How a nanobody meets the C-terminal region of a TrkA domain protein

The target here is the TrkA C-terminal domain-containing protein from Dinoroseobacter, or perhaps one domain of it. The binder is a nanobody, a single antibody domain that usually meets its target through three loops, CDR1 to CDR3. Everything below, structures and outcomes alike, comes from a structure prediction model rather than measurement, and real binding may differ. Residues are numbered sequentially along each chain shown.

Target sequence: MTLPETFPAGKVSGLDLPRDTRPVARIRDGVEALADPETELCPGDCLLLAGTPDALETAAKALKDA

Starting design: QVQLQESGGGLVQAGGSLRLSCAASGNTDGIVADGWYRQAPGKEREFVAGIYRGVLRIYADSVKGRFTISRDNAKNTVYLQMNSLKPEDTAVYYCAVRVQLEPGGDDRITYWGQGTQVTVSS

The predicted pose of the binder on its target:
Amino acid sequence: MTLPETFPAGKVSGLDLPRDTRPVARIRDGVEALADPETELCPGDCLLLAGTPDALETAAKALKDA
Amino acid sequence: QVQLQESGGGLVQAGGSLRLSCAASGNTDGIVADGWYRQAPGKEREFVAGIYRGVLRIYADSVKGRFTISRDNAKNTVYLQMNSLKPEDTAVYYCAVRVQLEPGGDDRITYWGQGTQVTVSS
């Protein structure tokens, strides 16, 4: 999913994701990086999440309003 | 319209703690995001912490591990628990809420509080 332009830029470690979700990768300009705690996230990045279907839907909705 | 009232600011020594509160009143049903921002003299306003759809929390790198954002849905009140305070945390702290004007709609409006001063002495 693509991070909104209002997203507060910062490290993956700054995200406290809902239970049963985790960040997997950041895709920026077609380049994939692992979503390690120190990986920077900025508006427009694509963030790949893993989790249960219901948890993923909940997390995605919340991220779109970030 | 949403009205925001911040409280809990003040003077505290380094290493101390404060809890900020932001009570929302008015037409609060559409609130989809709650946040805290701060502005020190001579600096731009910066993001501190946010809670989104009640389930996602995001913290600025400088406060991660020291500050905790939480929400009491029954009271429409957002809290910022600030621990291990440093002189660098001295700023006016503003709460903000984003309101979805219609269910399922794309329109959002942001309401800001008046700010509460936090001063951390060494």

In the starting design, CDR2 does most of the work. Binder Y52, R53 and L56 rest on target A62, near the end of a helix, and R53 also forms a salt bridge with target D65. Further along, binder V55 meets target P18 and T58, I58 sits against target F7, P8 and L15, and R57 and Y59 make backbone-to-backbone hydrogen bonds with target D16 and G14. From CDR3, R108 forms a second salt bridge with D65, while the R98 side chain hydrogen-bonds to the backbone of target D65 and A66. V32 in CDR1 touches D65, and framework residues F47, D61 and K64 reach target P8, K11 and S13. This design is the first reference; each design below is compared with the reference of its moment.

Q: The first design carries R53->W and R57->T, both in CDR2. R53 contacts target A62 and pairs with D65; R57 lies against target D16 and bonds to it through its backbone. Can the loop spare both arginines?

A: The pair is predicted to be strongly deleterious, and the reference stays. The model finds no dependable placement, so there are no new contacts to read. Losing two positive charges near acidic D65 and D16 may be part of the reason, but the two mutations can't be separated.

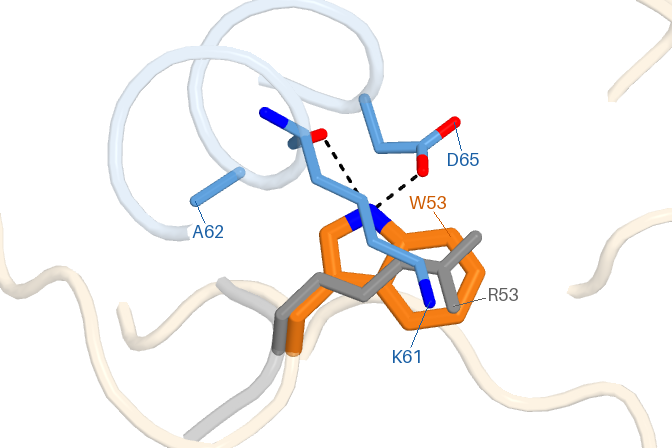
R53->W beside target K61, A62 and D65, with the old side chain gray, the new one orange and the target blue. In every panel, a dashed line is a polar contact in that particular model; a bond that most other predictions lack is treated as absent in the text.

Q: Next come L56->V and Y59->F, again in CDR2. L56 packs against target L17, A62 and L63; Y59 holds target G14 through its backbone. What does trimming both side chains do?

A: This design scores above the reference and replaces it. V56 keeps target L17 and A62, gives up L63 and meets P18, while F59 keeps the backbone bond. A smaller side chain may suit this greasy patch better, though the gain belongs to the pair.

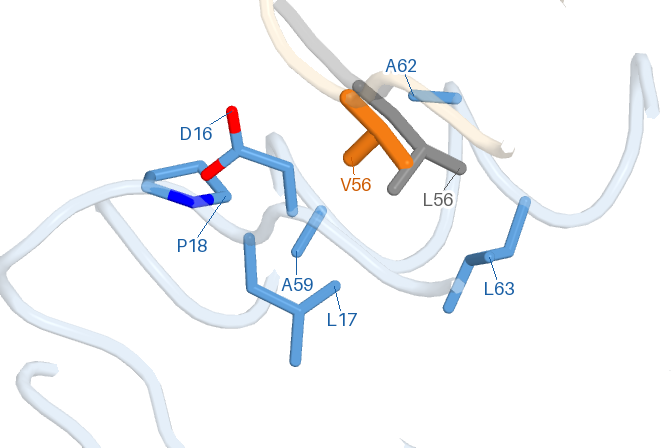
L56->V near target L17, P18, A62 and L63.

Q: Now I58->L is joined by F59->Y, which restores the starting tyrosine. I58 sits among target F7, P8 and L15; F59 bonds to the G14 backbone. Is leucine as good as isoleucine here?

A: The design scores below the reference, which is kept. Yet L58 holds all the old contacts and adds target G14, and Y59 keeps its backbone bond. The contacts don't explain the drop, and either mutation could be behind it.

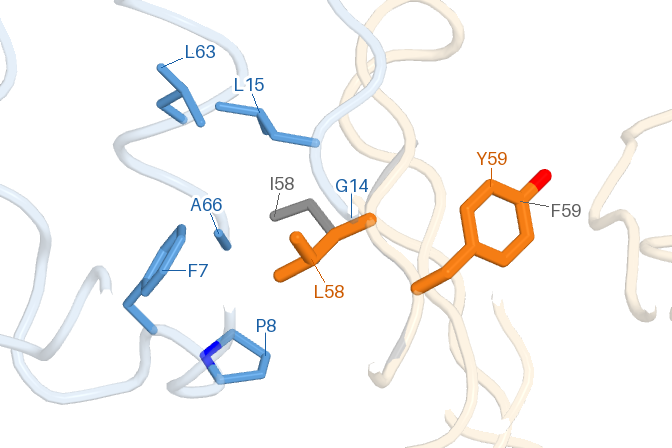
I58->L and F59->Y near target F7, P8, G14 and L15.

Q: This design pairs V32->L in CDR1 with Y52->E in CDR2. V32 touches target D65, and Y52 lies on target A62, D65 and A66. How does an acid fare in place of the tyrosine?

A: It is predicted to be very harmful, and the reference is unchanged. No reliable placement emerges. Glutamate brings a negative charge close to negative D65 and loses the aromatic ring, a likely reason, though V32->L may contribute.

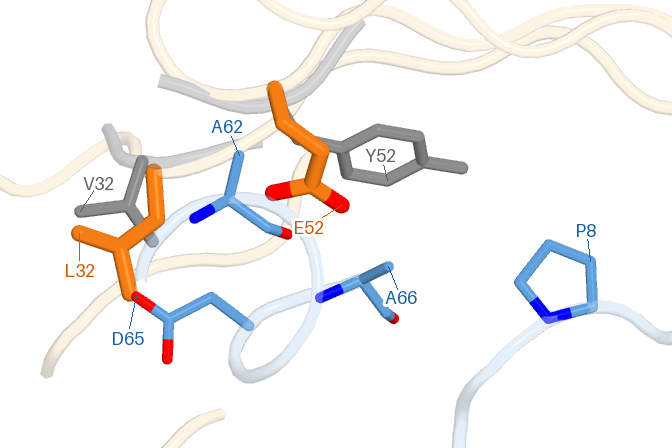
V32->L and Y52->E near target A62, D65 and A66.

Q: V32->W is combined with I58->L. V32 still touches target D65, and I58 still fills the space by target F7, P8 and L15. Is there room for a large ring at position 32?

A: By the model, this design is far less likely to bind, so the reference stands. The interface is not placed with any certainty. Tryptophan is much bulkier than valine and may crowd the site, but I58->L came along too.

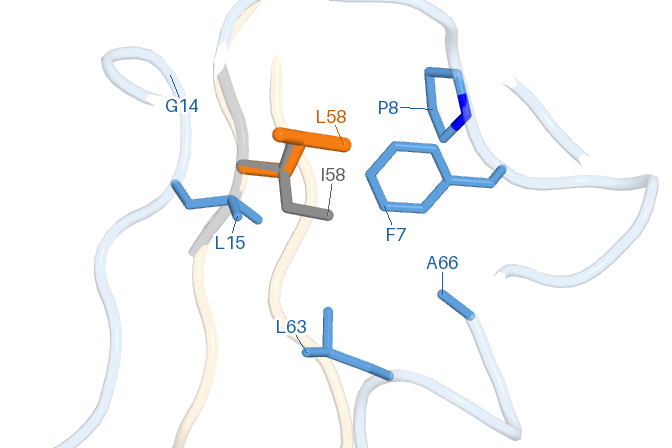
I58->L near target F7, P8, G14 and L15.

Q: R108->G is made alone, in CDR3. R108 forms a salt bridge with target D65. How much rests on that one side chain?

A: A great deal, it seems: the mutation is predicted to be severely deleterious, and the reference remains. Glycine has no side chain to answer D65's charge, which probably accounts for the loss. The model gives no trustworthy new pose.

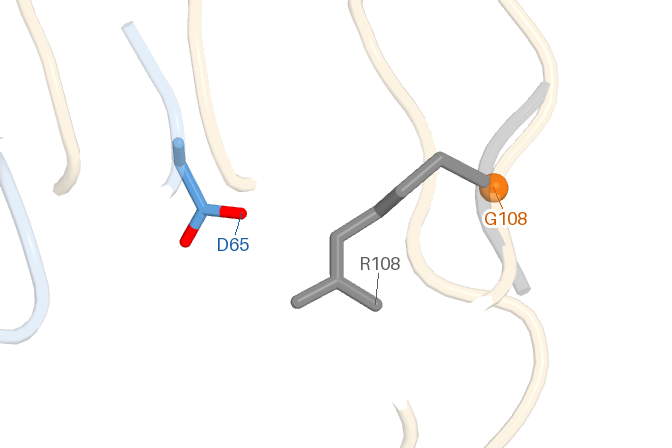
R108->G, laid onto the reference's pose, near target D65.

Q: R98->K is also made alone in CDR3. The R98 side chain hydrogen-bonds to the backbone of target D65 and A66. Does it matter which positive residue does this?

A: The mutation is predicted to be beneficial, and the design becomes the new reference. K98 keeps both hydrogen bonds and the positive charge. The contacts don't show why lysine is preferred; the only other change is that binder R53 now sits close to like-charged target K61.

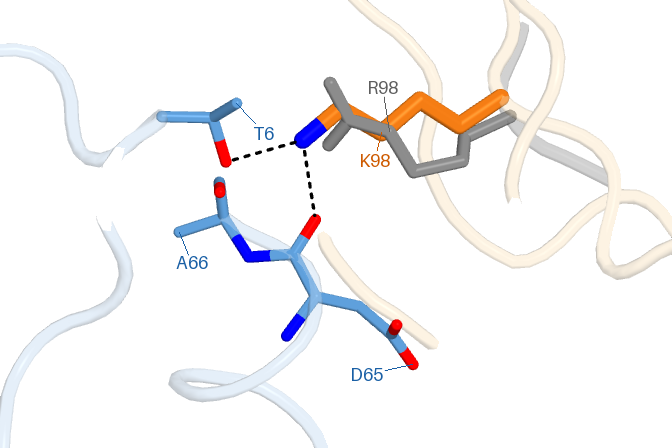
R98->K near target T6, D65 and A66.

Q: V32->P and R53->N come together. V32 touches target D65. R53 packs on target K61 and A62 and pairs with D65, with its charge close to K61's. Would a neutral residue at 53 serve better?

A: This design scores far below the reference, which holds. P32 still touches D65, and N53 still reaches A62 and hydrogen-bonds to D65, but the salt bridge is gone. Elsewhere, K98 loses its bond to the D65 backbone, and D61 swaps its hydrogen bond to the K11 backbone for a salt bridge with K11. Losing R53's charge and reach may hurt, but proline at 32 could matter as much.

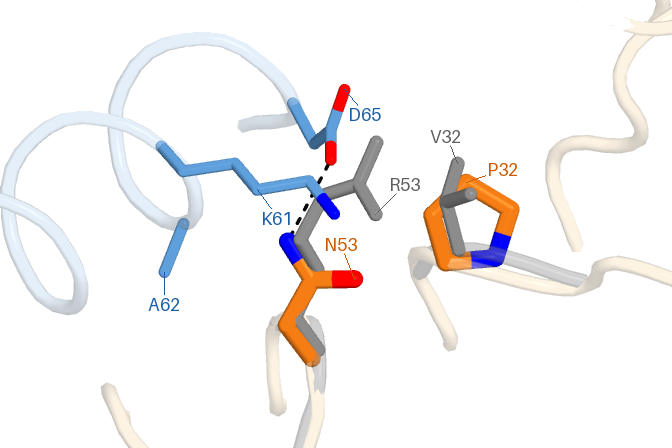
V32->P and R53->N near target K61, A62 and D65.

Q: Here V32->K meets F59->K. V32 touches target D65; F59 bonds to target G14 through its backbone. Could two added positive charges help beside an acidic residue?

A: The pair is predicted to be strongly harmful, and the reference stays. A lysine near D65 looks sensible by charge alone, yet the model settles on no clear pose. The contacts can't say which lysine is at fault.

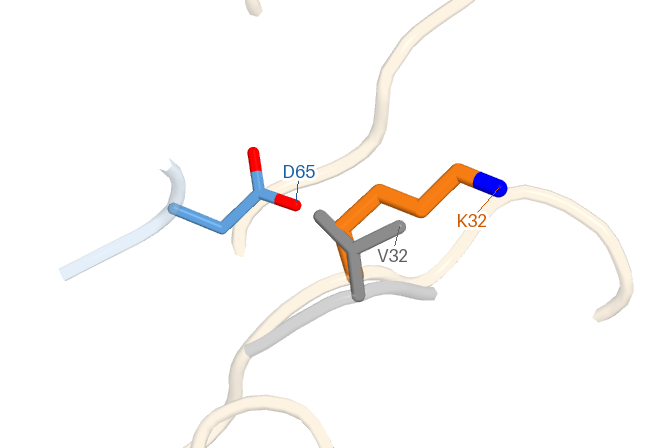
V32->K, laid onto the reference's pose, near target D65.

Q: A33->Y in CDR1 is paired with F59->Y. A33 only grazes target D65, and F59 keeps its backbone bond to G14. Can a larger side chain at 33 find more to hold?

A: The design is much less likely to bind, by the model, and is not carried forward. Y33 gains just a slight touch on target P8. Around it, V32 moves from D65 to A66, R53 leaves K61, and Y52 reaches target P4 and the T6 backbone. The added bulk may push the neighbors out of place, though F59->Y is also present.

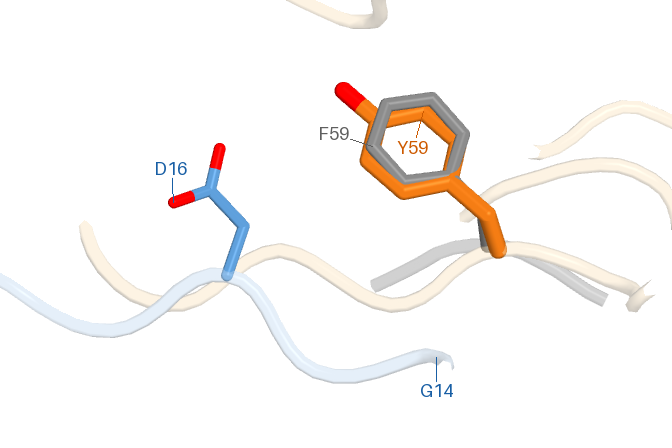
F59->Y near target G14 and D16.

Q: Y52->I and V55->M change two CDR2 contacts. Y52 packs on target A62 and A66; V55 packs on target T58. Will a greasy side chain without a ring do at 52?

A: The pair is predicted to be highly deleterious, so the reference is kept. On paper the contacts look fuller: I52 touches A62, D65 and A66, and M55 touches P18 and T58. They don't explain the result. Losing the aromatic ring is one possible cause, but not an isolated one.

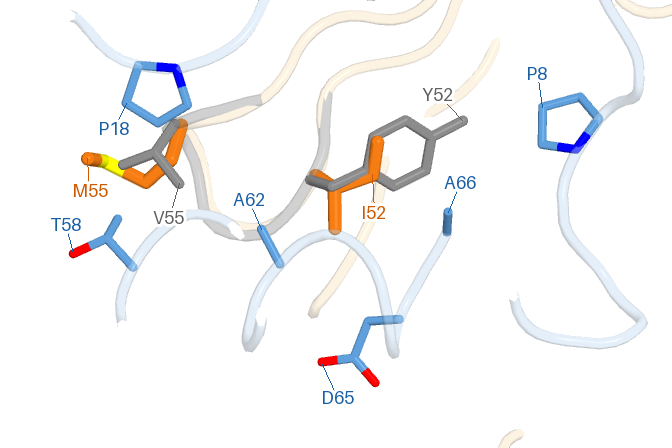
Y52->I and V55->M near target P18, T58, A62, D65 and A66.

Q: Y52->V is now joined by V56->W. Y52 packs on target A62 and A66, and V56 on target L17, A59 and A62. What if the bulk moves from one position to the other?

A: This scores far below the reference, which stays in place. The model can't place the complex with assurance. Tryptophan may be too large where valine sits, and position 52 again lacks its ring; the two effects can't be told apart.

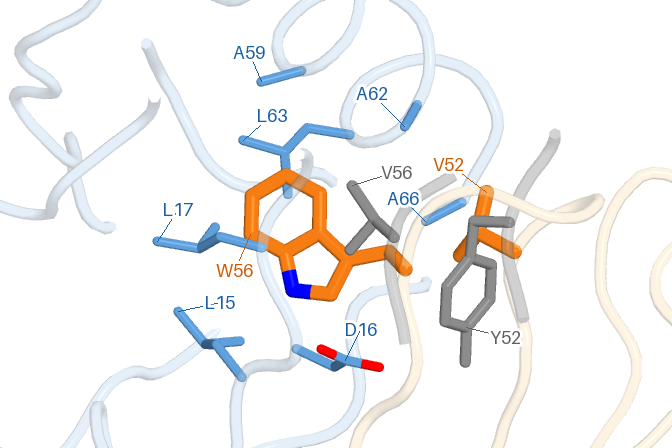
Y52->V and V56->W near target L17, A59, A62 and A66.

Q: V56->L and F59->Y together bring back both starting residues at these positions. V56 packs on target L17, A59 and A62; F59 bonds to the G14 backbone. Does the older pair fit the current design?

A: It is predicted to be much worse than the reference, which remains. L56 contacts L17, P18, A62 and L63, and Y59 keeps its bond, so contact loss isn't the obvious cause. The result does agree with the earlier gain from the opposite pair of mutations.

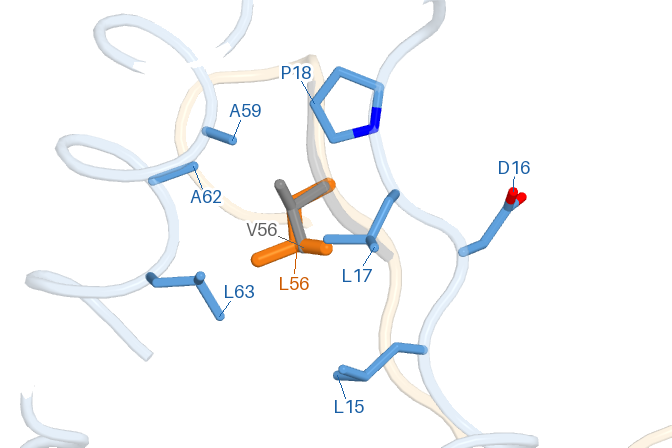
V56->L near target L17, P18, A59, A62 and L63.

Q: V32->W appears again, this time with F59->L. V32 touches target D65, and F59 holds G14 by its backbone. Does tryptophan do better with this partner?

A: No: the design is predicted to be very harmful, and the reference is unchanged. No firm pose is available. Excess size at 32 remains a reasonable suspicion, but F59->L also removes an aromatic ring.

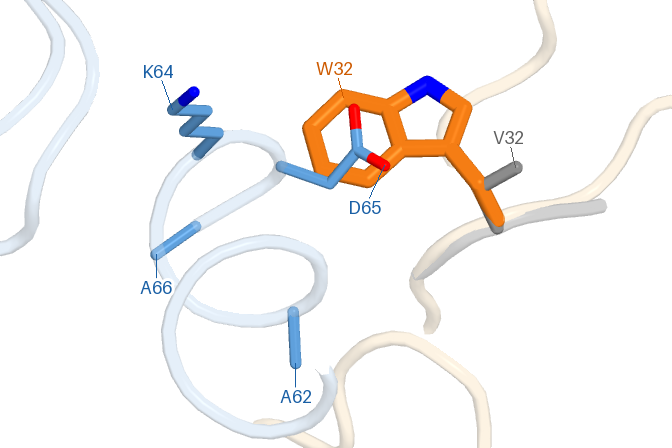
V32->W, laid onto the reference's pose, near target A62, D65 and A66.

Q: R57->K and K98->M are tried together. R57 packs on target D16, pairs with its charge and bonds to its backbone. The K98 side chain hydrogen-bonds to the backbone of D65 and A66. Which features must survive?

A: The design is far less likely to bind, by the model, and the reference stands. Its pose is unresolved. Methionine lacks the charge and the hydrogen-bonding group of lysine, a likely handicap; whether R57->K also hurts is unclear.

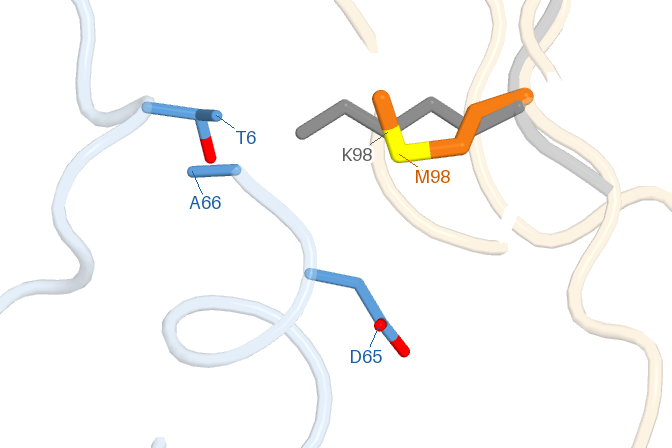
K98->M, laid onto the reference's pose, near target T6, D65 and A66.

Q: R53->W returns, now with I109->E in CDR3. R53 packs on target K61 and A62 and pairs with D65, but lies close to K61's like charge. I109 has no steady target contact. Does tryptophan fare differently in this setting?

A: It does: the pair is predicted to be helpful, and this design becomes the reference. W53 packs on K61, A62 and D65 and hydrogen-bonds to D65. K98 now packs on D65 but loses its bond to the A66 backbone, and V32 no longer touches D65. Removing the like charge near K61 may help, but E109, which also lacks steady contact, can't be ruled out as a contributor.

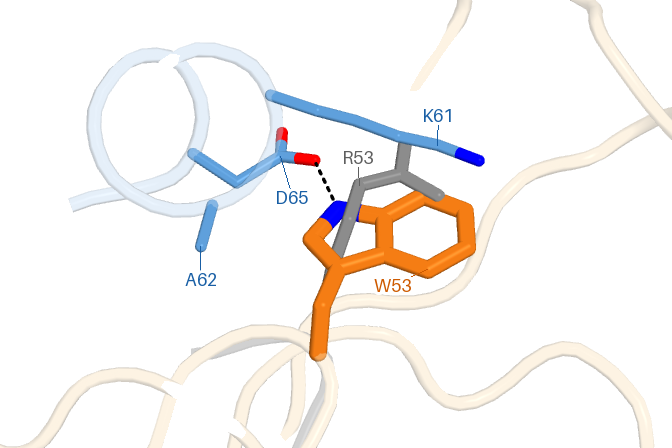
R53->W near target K61, A62 and D65.

Q: F59->S is paired with K98->Y. F59 bonds to target G14 through its backbone; K98 packs on target D65 and hydrogen-bonds to its backbone. Can a polar ring stand in for the lysine?

A: The pair is predicted to be severely deleterious, and the reference stays. The model commits to no arrangement. Tyrosine lacks lysine's positive charge beside D65, a plausible reason, though F59->S may weigh in as well.

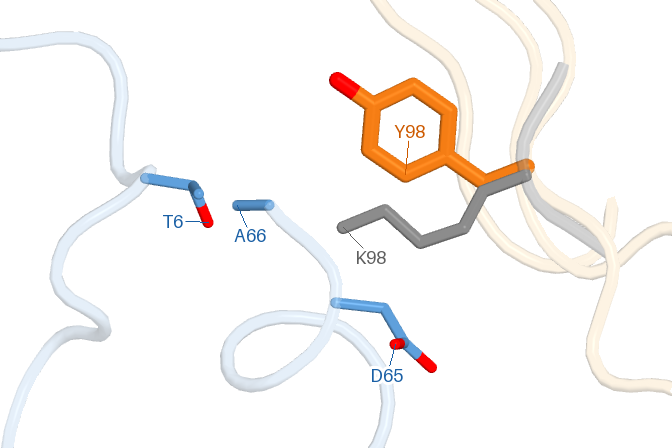
K98->Y, laid onto the reference's pose, near target T6, D65 and A66.

Q: A33->L is made alone. A33 barely meets target D65. Is a modest increase in size acceptable here?

A: The mutation is predicted to be strongly harmful, and the reference is kept. No sure placement results. Since nothing else changed, position 33 itself is sensitive, probably because leucine is bulkier than alanine.

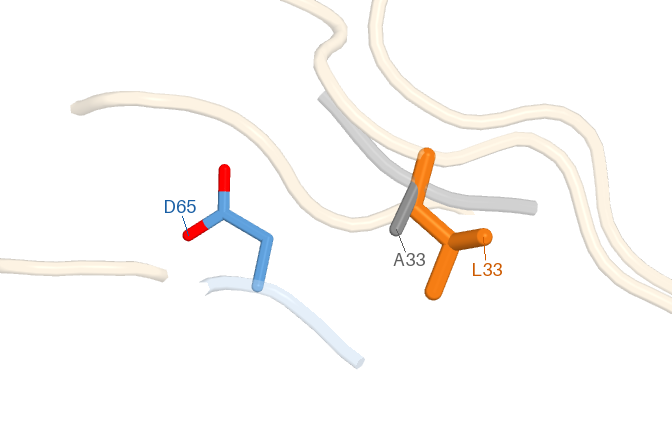
A33->L near target D65.

The best design overall is therefore the one with R53->W and I109->E added to L56->V, Y59->F and R98->K. It is predicted to be much more likely to bind than the starting design.

Final design: QVQLQESGGGLVQAGGSLRLSCAASGNTDGIVADGWYRQAPGKEREFVAGIYWGVVRIFADSVKGRFTISRDNAKNTVYLQMNSLKPEDTAVYYCAVKVQLEPGGDDRETYWGQGTQVTVSS

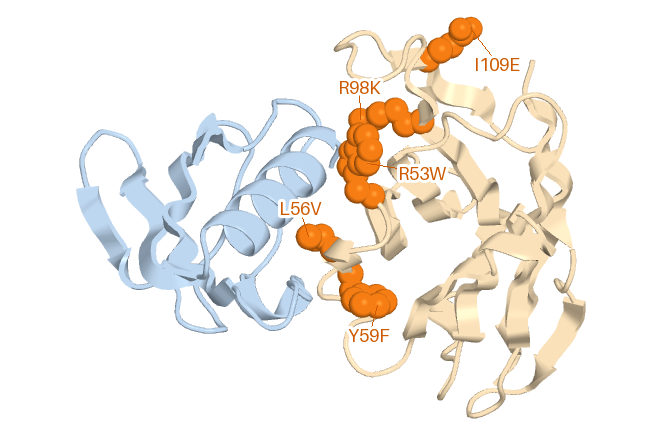
The whole final complex, with the target pale blue, the binder pale orange and the side chains that differ from the start as orange spheres.

What does this target want from a binder? The predictions favor a CDR2 that covers target L17, P18 and A62 with fitted, mostly greasy side chains, and a CDR3 that brings positive charge to target D65. The firmest lessons come from mutations made alone: keep R108 for its salt bridge with D65, prefer lysine to arginine at 98, and keep 33 as small as alanine. Methionine and tyrosine at 98 also did badly, though each had a partner.

Other lessons are softer, because mutations came in pairs. Position 52 favors tyrosine; glutamate, isoleucine and valine all came with large losses. Position 56 favors valine over leucine or tryptophan, and 59 favors phenylalanine, even though its listed contact is made by the backbone. Isoleucine at 58, valine at 32 and 55, and arginine at 57 are best left alone, since no design that changed them did better. Tryptophan at 53 depends on its setting: it failed alongside R57->T and succeeded later alongside I109->E. Framework F47 and D61, which meet target P8 and K11, were never varied, so keeping them is simply the cautious choice.

Above all, avoid extra bulk in CDR1, negative charge near D65, and the loss of positive charge from CDR3. Contact counts alone are a poor guide: several designs kept or gained contacts and were still predicted to be worse.